The target is a MarR family transcriptional regulator from Microbacterium, a DNA-binding protein, and the sequence used may cover just one domain.

Target sequence: MLDRFTLIAKVLEEAAQIGRELTAGRSRPFGSHHLSRSQLEVLFVIAHAPEPISAGALAGALTVTPGAVTQLVAGLRELGLVEISTPGDDARVRAISLTADARAQVGTFEHDQVARLAPRFDGLRTSELRRLAELLAKRRG

Starting binder: MSFFRSLYRELAEAAGDEAPEIRRHLDRAFDELERADEDDDGDNAFQLLFAAQVVGALFALALRLDREDRQ

Modelled complex:
């Protein structure tokens, strides 16, 4: 039976290996556009927000000014990749989300990443994989 | 600075001085991600951020389990 330190080290080694495999990937969402790094970062944060996100929350997540976010979002909206809604009647409250087309492109990208990583999990039973997913979802709030 | 630096800073702070082996693995993994990011011309940012998020989540889990066992 391996000691706990050895087990943690193996987990970290697997995490590093997964990182190398992912960075070597050739699958790119939004490949029909030539997007800047900042535009891709905005899309990434929007794609992984649990709900439509405000410009202020975007600015905070990316550590940039609200004016910079406004310009980036406007460009992405022009390209048909994000949309802006106003929940409720207050026009000052704007929520940003991916368009259906952009969401589909992220979905294809993520499906490809899962497919590439899936063999690394072949040694786990479904119950074990479910437990890992639960552990990863468990967060201190 | 960006998502990479914020994520690294959180993980390094959580590791502190009490988990030096985890900290060394974190430093190596993050150095590799930063080199891939520096070599990128911007086209792969989405993929690199995805990789960083996955690696970060696994490191955060390892740190949490290590701390809970120590207590």
């Amino acid at each position: 039976m391996l000691d706990r330190f050895t087990l943690i080290a193996k987990v970290l080694e697997e995490a590093a290996q997964i990182g190398r495999e992912l960075t070597a990937g050739r699958s790119r969402p939004f490949g029909s556009h030539h997007l800047s790094r900042s535009q891709l970062e905005v899309l990434f944060v929007i794609a992984h927000a649990p709900e439509p996100i405000s410009a202020g929350a975007l600015a905070g997540a990316l550590t940039v000014t609200p004016g910079a976010v406004t310009q980036l979002v406007a460009g992405l909206r022009e390209l048909g990749l994000v949309e802006i809604s106003t929940p409720g009647d207050d026009a000052r409250v704007r929520a940003i989300s991916l368009t259906a087309d952009a969401r589909a492109q992220v979905g294809t990208f993520e499906h490809d990443q899962v497919a590439r990583l899936a063999p690394r999990f072949d040694g786990l039973r479904t119950s074990e994989l479910r437990r890992l997913a639960e552990l990863l979802a468990k967060r201190r709030g | 600075m960006s998502f990479f630096r914020s994520l690294y800073r959180e993980l390094a702070e959580a590791a502190g001085d009490e988990a030096p082996e985890i900290r060394r693995h974190l430093d190596r993994a993050f150095d590799e991600l930063e080199r891939a990011d520096e070599d990128d011309d911007g086209d792969n940012a989405f993929q690199l951020l995805f990789a960083a998020q996955v690696v970060g989540a696994l490191f955060a889990l390892a740190l949490r389990l290590d701390r809970e066992d120590r207590q």

The site is mostly helical. It includes a hydrophobic stretch around target Ile8, Leu12 and Leu22, an aromatic patch around Phe44 and Phe109, and a loop bearing Arg26 and Arg28. The binder has three helices, and the third supplies most of the contacts.

Every structure and outcome here comes from a model's prediction, and none has been measured. Each step mutates the incumbent, the best design so far, and is compared with it.

## Step 1: positions 44 and 66

Asn44→Asp + Asp66→Glu leaves predicted affinity about the same. In the binder's loop, Asn44 only grazes target Arg28, while Asp forms salt bridges with both Arg26 and Arg28. Position 66, in helix 3, rests on target Ile8 either way. The new bridges bring no net gain, perhaps because binder Phe50 also loses target Phe44. The incumbent stays.

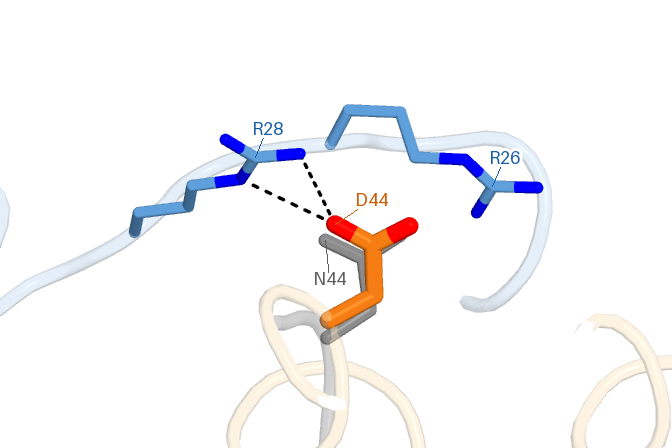
Asn44→Asp beside target Arg26 and Arg28, with the old side chain gray, the new one orange and target residues blue. Here and below, any dashes link polar atoms that lie close in one sampled model; the text follows the consensus of the predictions, so the two can differ.

## Step 2: position 2

With Ser2→Pro, predicted affinity holds steady. Serine, at the start of helix 1, hardly reaches target Glu41, and proline merely brushes Glu41 and Leu62. Proline generally fits a helix's first turn, which may explain the tolerance. It is not kept.

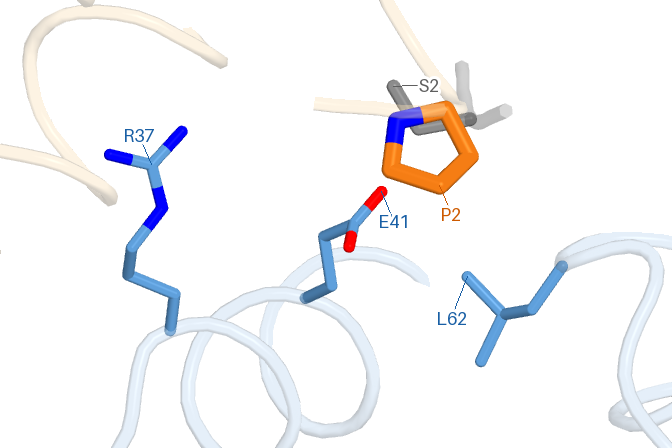
Ser2→Pro near target Arg37, Glu41 and Leu62.

## Step 3: position 36

Ala36→Lys increases predicted affinity. From helix 2, alanine scarcely reaches target Thr23, whereas lysine lies against it and donates a hydrogen bond. The longer reach probably helps. The binder's N-terminus also gains contacts with target Arg37 and Glu41, although binder Gln47 loses several, including its hydrogen bond to target Gln113. This design becomes the incumbent.

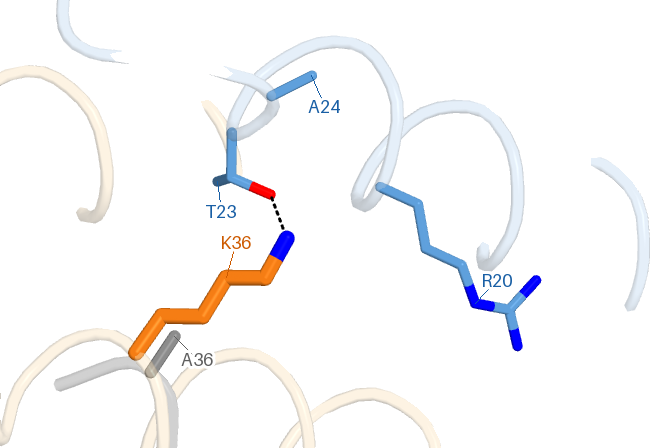
Ala36→Lys with target Arg20, Thr23 and Ala24.

## Step 4: positions 25 and 53

Predicted affinity increases with His25→Arg + Gln53→Lys. In helix 2, Arg25 keeps histidine's contact with target Leu12 and adds a salt bridge to Glu13. In helix 3, Lys53 keeps glutamine's contact with target Phe44 and extends to His48. Both offer a long, greasy stem with a charged tip, and either could account for the gain. Both join the incumbent.

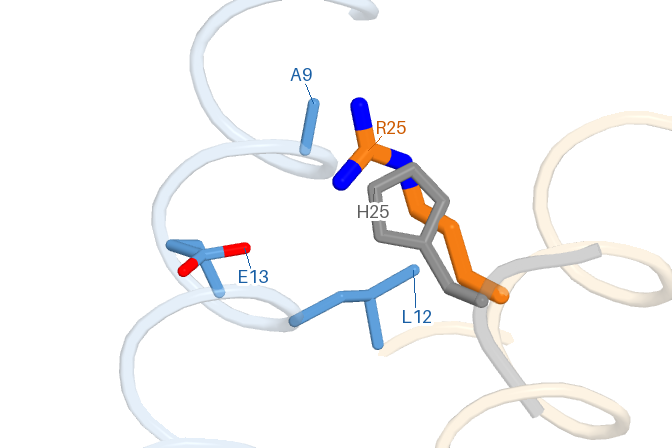
His25→Arg with target Ala9, Leu12 and Glu13.

## Step 5: position 45

Ala45→Asn decreases predicted affinity. Alanine sits against target Leu40 at the start of helix 3, but asparagine only skims Leu40 and Arg37. Binder Met1 and Phe3 also lose packing against target Glu41. A larger, polar group seems ill suited to this nonpolar contact, and Ala45 stays.

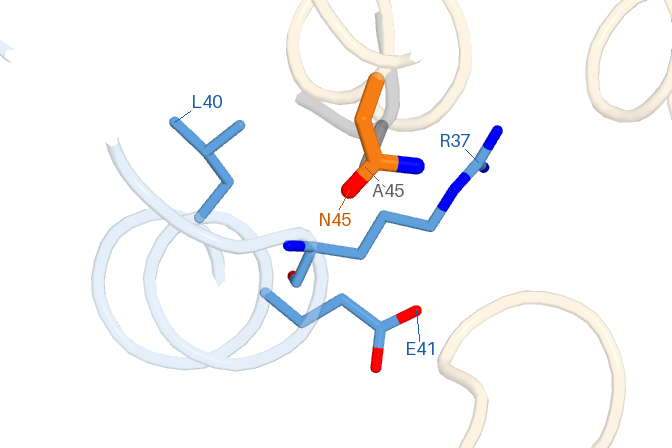
Ala45→Asn among target Arg37, Leu40 and Glu41.

## Step 6: position 2

Ser2→Pro, now on the newer incumbent, makes no clear difference to predicted affinity. Here serine hydrogen-bonds to target Glu41 through its own backbone and also to the backbone of target Leu62. Proline keeps only the packing on Leu62, suggesting that those bonds contribute little. The incumbent is unchanged.

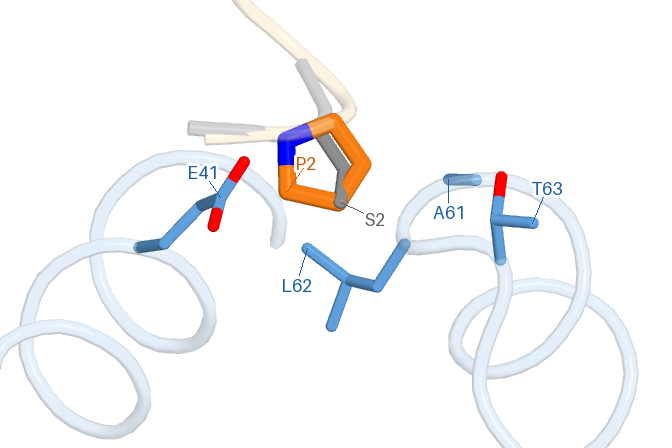
Ser2→Pro with target Glu41, Ala61, Leu62 and Thr63.

## Step 7: position 49

Leu49→Tyr brings a decrease in predicted affinity. Both residues lie against target Glu41 and Phe44 from helix 3, and the only contact lost is between binder Met1 and Glu41. The ring may be too bulky, though the contacts do not settle the cause. Leucine is retained.

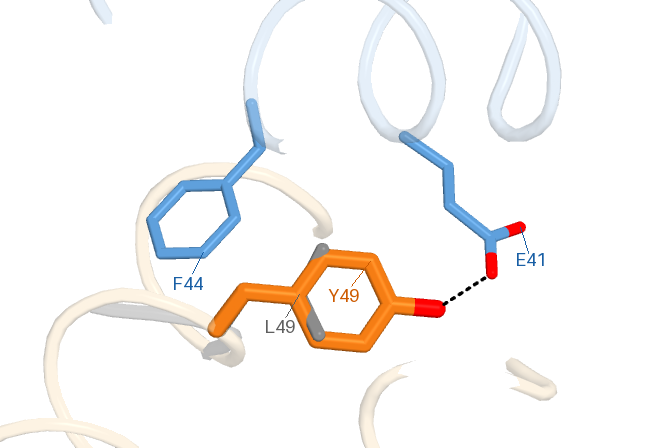
Leu49→Tyr against target Glu41 and Phe44.

## Step 8: positions 10 and 50

After Glu10→Arg + Phe50→Tyr, predicted affinity is essentially unchanged. Position 10 in helix 1 has no lasting target contact with either charge. In helix 3, Tyr50 meets the same target residues as phenylalanine: Leu22, Phe109, Glu110 and Gln113. There appears to be room for the hydroxyl, but neither mutation is carried forward.

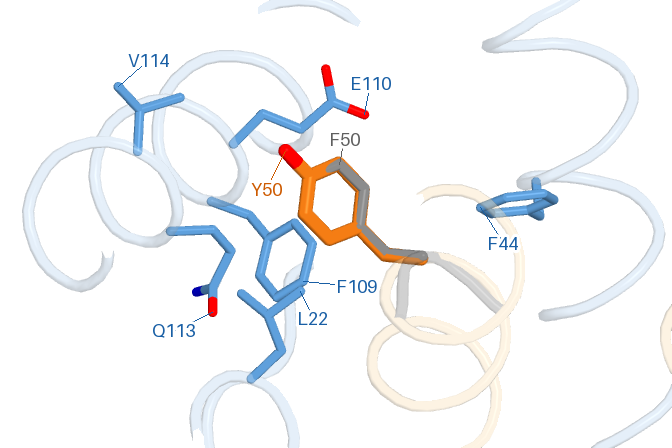
Phe50→Tyr among target Leu22, Phe44, Phe109, Glu110 and Gln113.

## Step 9: positions 43 and 50

Asp43→Glu + Phe50→Tyr keeps predicted affinity level. The binder's loop aspartate pairs with target Arg26 and Arg28, while the longer glutamate bridges only to Arg28. Tyr50 again preserves the ring's contacts. One salt bridge may be enough here. The incumbent stands.

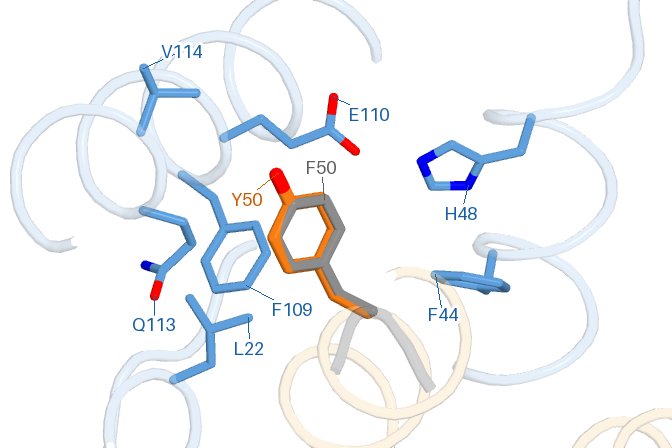
Phe50→Tyr with target Leu22, Phe44, His48, Phe109 and Gln113.

## Step 10: positions 1 and 33

Predicted affinity decreases sharply with Met1→Ile + Leu33→Gly. In the incumbent, Met1 touches target Glu41, and Leu33 in helix 2 covers target Gly19. The variant cannot be placed reliably, so its contacts are unknown. Glycine removes a packing side chain and tends to destabilize helices, making it the likelier cause, but the two are not tested apart. Both are dropped.

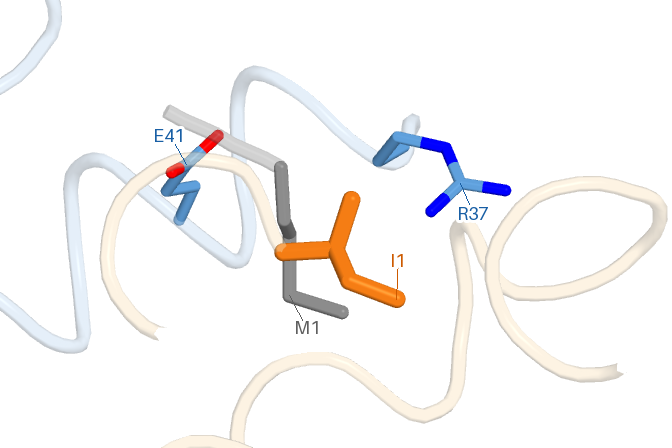
Met1→Ile near target Arg37 and Glu41, with the variant laid onto the incumbent's pose.

## Step 11: position 22

Ile22→Leu decreases predicted affinity. This helix 2 position keeps target Ile8 and Leu12 and even adds Phe5. Farther away, however, binder Ser2 and Phe3 lose their backbone hydrogen bonds to target Glu41. The different branching may shift how the binder sits, since the local contacts alone do not explain the decrease. Isoleucine stays.

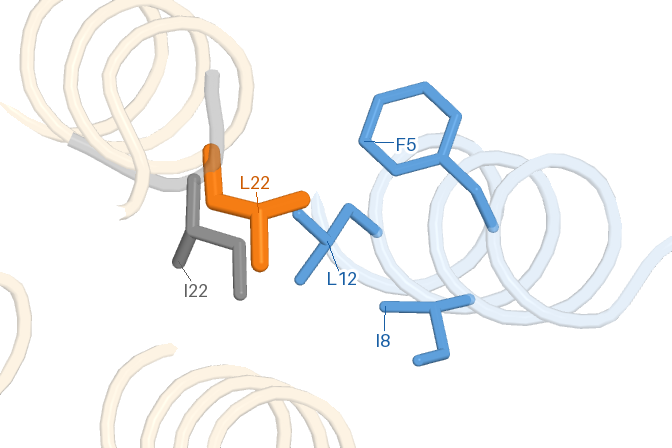
Ile22→Leu against target Phe5, Ile8 and Leu12.

## Step 12: positions 45 and 50

Ala45→Arg + Phe50→Asn causes a large decrease in predicted affinity. The model finds no dependable arrangement for the complex. Arginine puts bulk and charge where alanine meets target Leu40, and asparagine removes the ring that meets target Leu22 and Phe109. Either could disrupt helix 3's fit, and neither is kept.

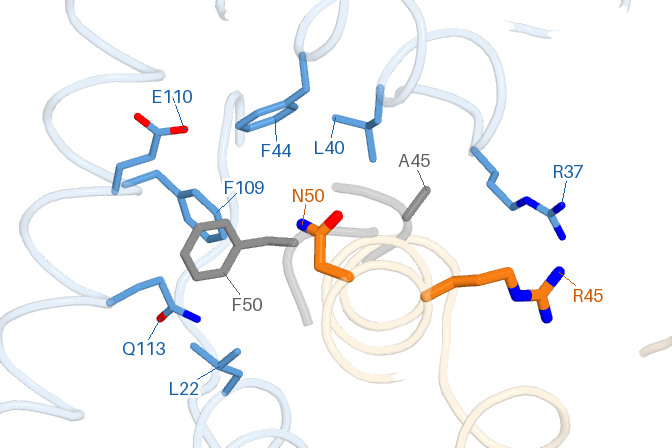
Ala45→Arg and Phe50→Asn with target Leu22, Arg37, Leu40, Phe44 and Phe109.

## Step 13: positions 36 and 62

For Lys36→Leu + Ala62→Val, predicted affinity is about even. Leu36 still lies on target Thr23 but gives up lysine's hydrogen bonds. In helix 3, Val62 adds target Ile8 and Val11 to alanine's contact with Leu12. A loss and a gain may cancel, or reaching Thr23 may matter more than bonding to it. The incumbent remains.

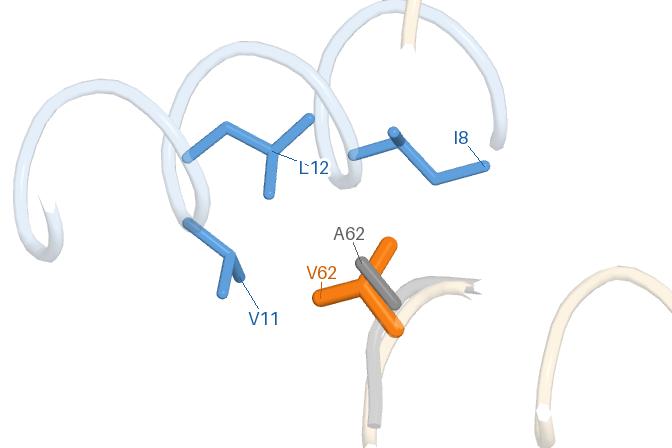
Ala62→Val beside target Ile8, Val11 and Leu12.

## Step 14: position 65

With Leu65→Asp, predicted affinity decreases steeply. Leu65, late in helix 3, hydrogen-bonds through its backbone to target Arg4, while aspartate holds no consistent contact. The binder's first three residues also lose contacts with target Glu41. Because the bond lost at position 65 is a backbone one, the effect is probably indirect, with aspartate unsettling the helix or its packing. Leu65 is retained.

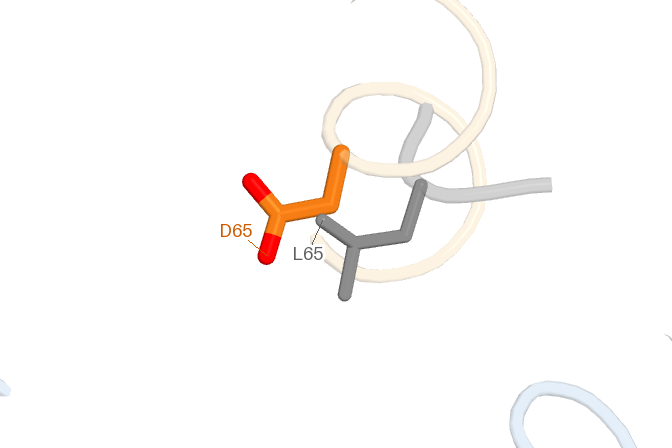
Leu65→Asp, with the old binder laid onto the new pose and no target residue near enough to draw.

## Step 15: position 53

Lys53→Arg has no clear effect on predicted affinity. Arginine lies against target Phe44 and His48 just as lysine does, so either long, positive side chain seems to serve. Lysine stays in the incumbent.

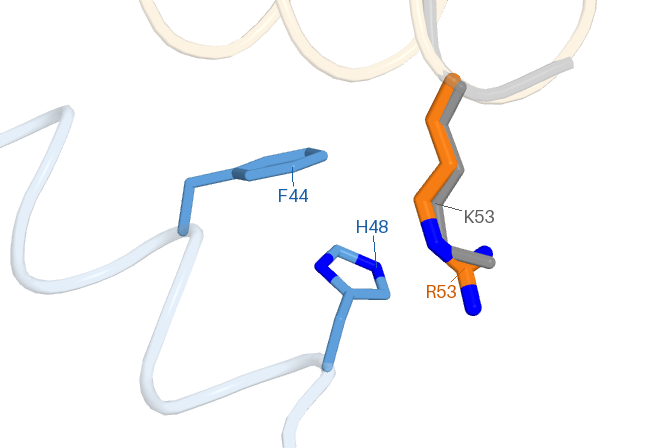
Lys53→Arg against target Phe44 and His48.

## Step 16: positions 3 and 4

Predicted affinity stays much the same with Phe3→Trp + Phe4→Asn. In helix 1, Trp3 keeps target Phe44 and Val45 but loses the packing and backbone hydrogen bond with Glu41. Phe4 only brushes Glu41, and asparagine makes no stable contact. This suggests that the hold on Glu41 is dispensable. Neither mutation is adopted.

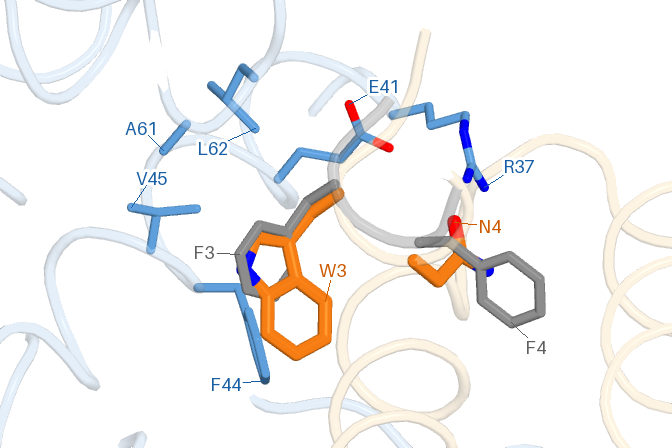
Phe3→Trp and Phe4→Asn near target Glu41, Phe44, Val45 and Leu62.

## Step 17: positions 32 and 43

Glu32→Ile + Asp43→Asn decreases predicted affinity. Glu32 in helix 2 forms a salt bridge with target Arg20, and Asp43 does so with Arg26 and Arg28. The neutral replacements make only glancing contacts. Lost charge pairing is a likely cause, though each position's share is unknown. Both acids stay.

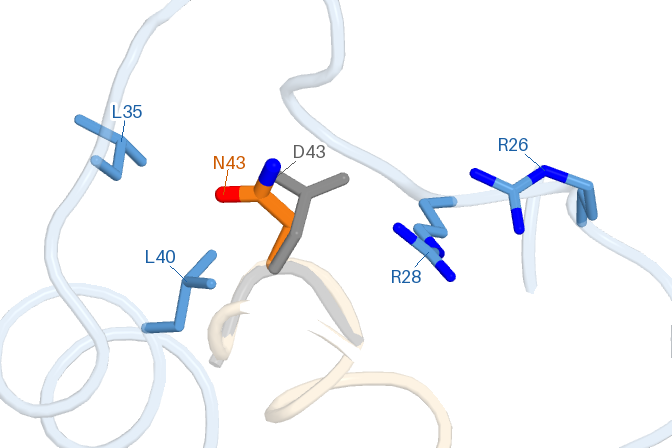
Asp43→Asn with target Arg26, Arg28, Leu35 and Leu40.

## Step 18: position 53

Lys53→Glu results in a decrease in predicted affinity. Lysine lies along target Phe44 and His48, whereas glutamate loses His48 and just grazes Phe44 and Arg140. A shorter, negative side chain probably suits these rings less well than lysine or arginine does. The incumbent is kept.

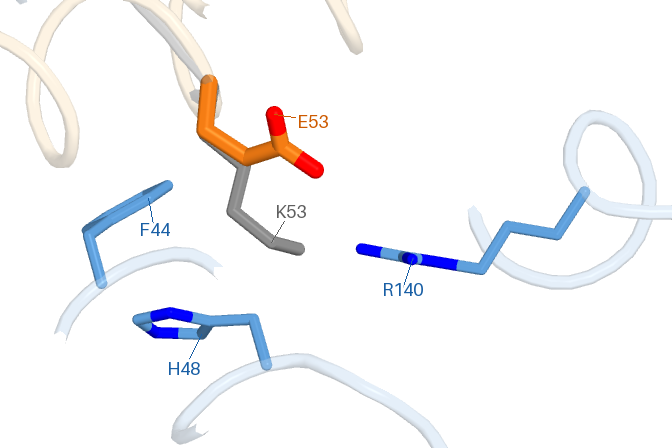
Lys53→Glu near target Phe44, His48 and Arg140.

## The resulting design

The best design is the one from step 4, carrying His25→Arg + Ala36→Lys + Gln53→Lys. Its predicted affinity is far higher than that of the start, and its interface is modelled with confidence.

Final binder: MSFFRSLYRELAEAAGDEAPEIRRRLDRAFDELERKDEDDDGDNAFQLLFAAKVVGALFALALRLDREDRQ

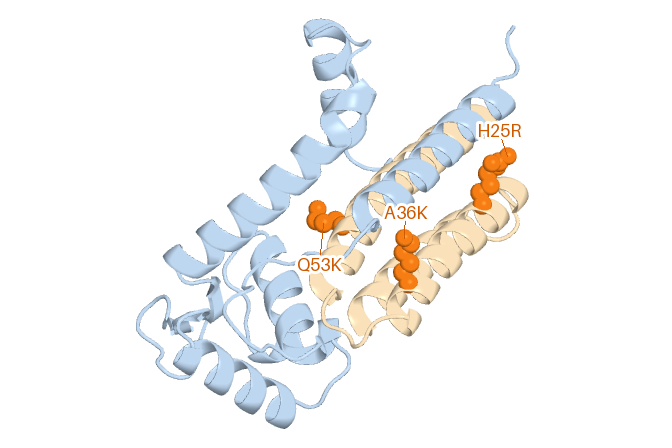
The final complex, with the target pale blue, the binder pale orange and side chains that differ from the start as orange spheres.

## What the predictions favor

The predictions favor a largely hydrophobic helix 3 at the center of the interface. Binder Phe46, never varied here, sits among target Phe30, Phe44 and Phe109, and Leu58, Phe59 and Leu61 continue the nonpolar face. Position 50 accepts Phe or Tyr against target Leu22 and Phe109. Small Ala45 and aliphatic Leu49 fare better than their replacements, as do Leu65 and, in helix 2, Ile22.

Around this core, the favored design has long side chains: Lys36 reaching target Thr23, Arg25 pairing with target Glu13, and Lys or Arg at 53 along target Phe44 and His48. The gain from the last two positions is seen only jointly. Acids at binder positions 32 and 43 complement target Arg20, Arg26 and Arg28, though an extra acid at 44 shows no benefit. Binder positions 2, 3, 4 and 10 tolerate the mutations tried.

The single mutations to avoid are Ala45→Asn, Leu49→Tyr, Ile22→Leu, Lys53→Glu and especially Leu65→Asp. Evidence from paired mutations also argues against neutralizing both acids, putting glycine at 33, or combining a bulky charge at 45 with loss of the ring at 50.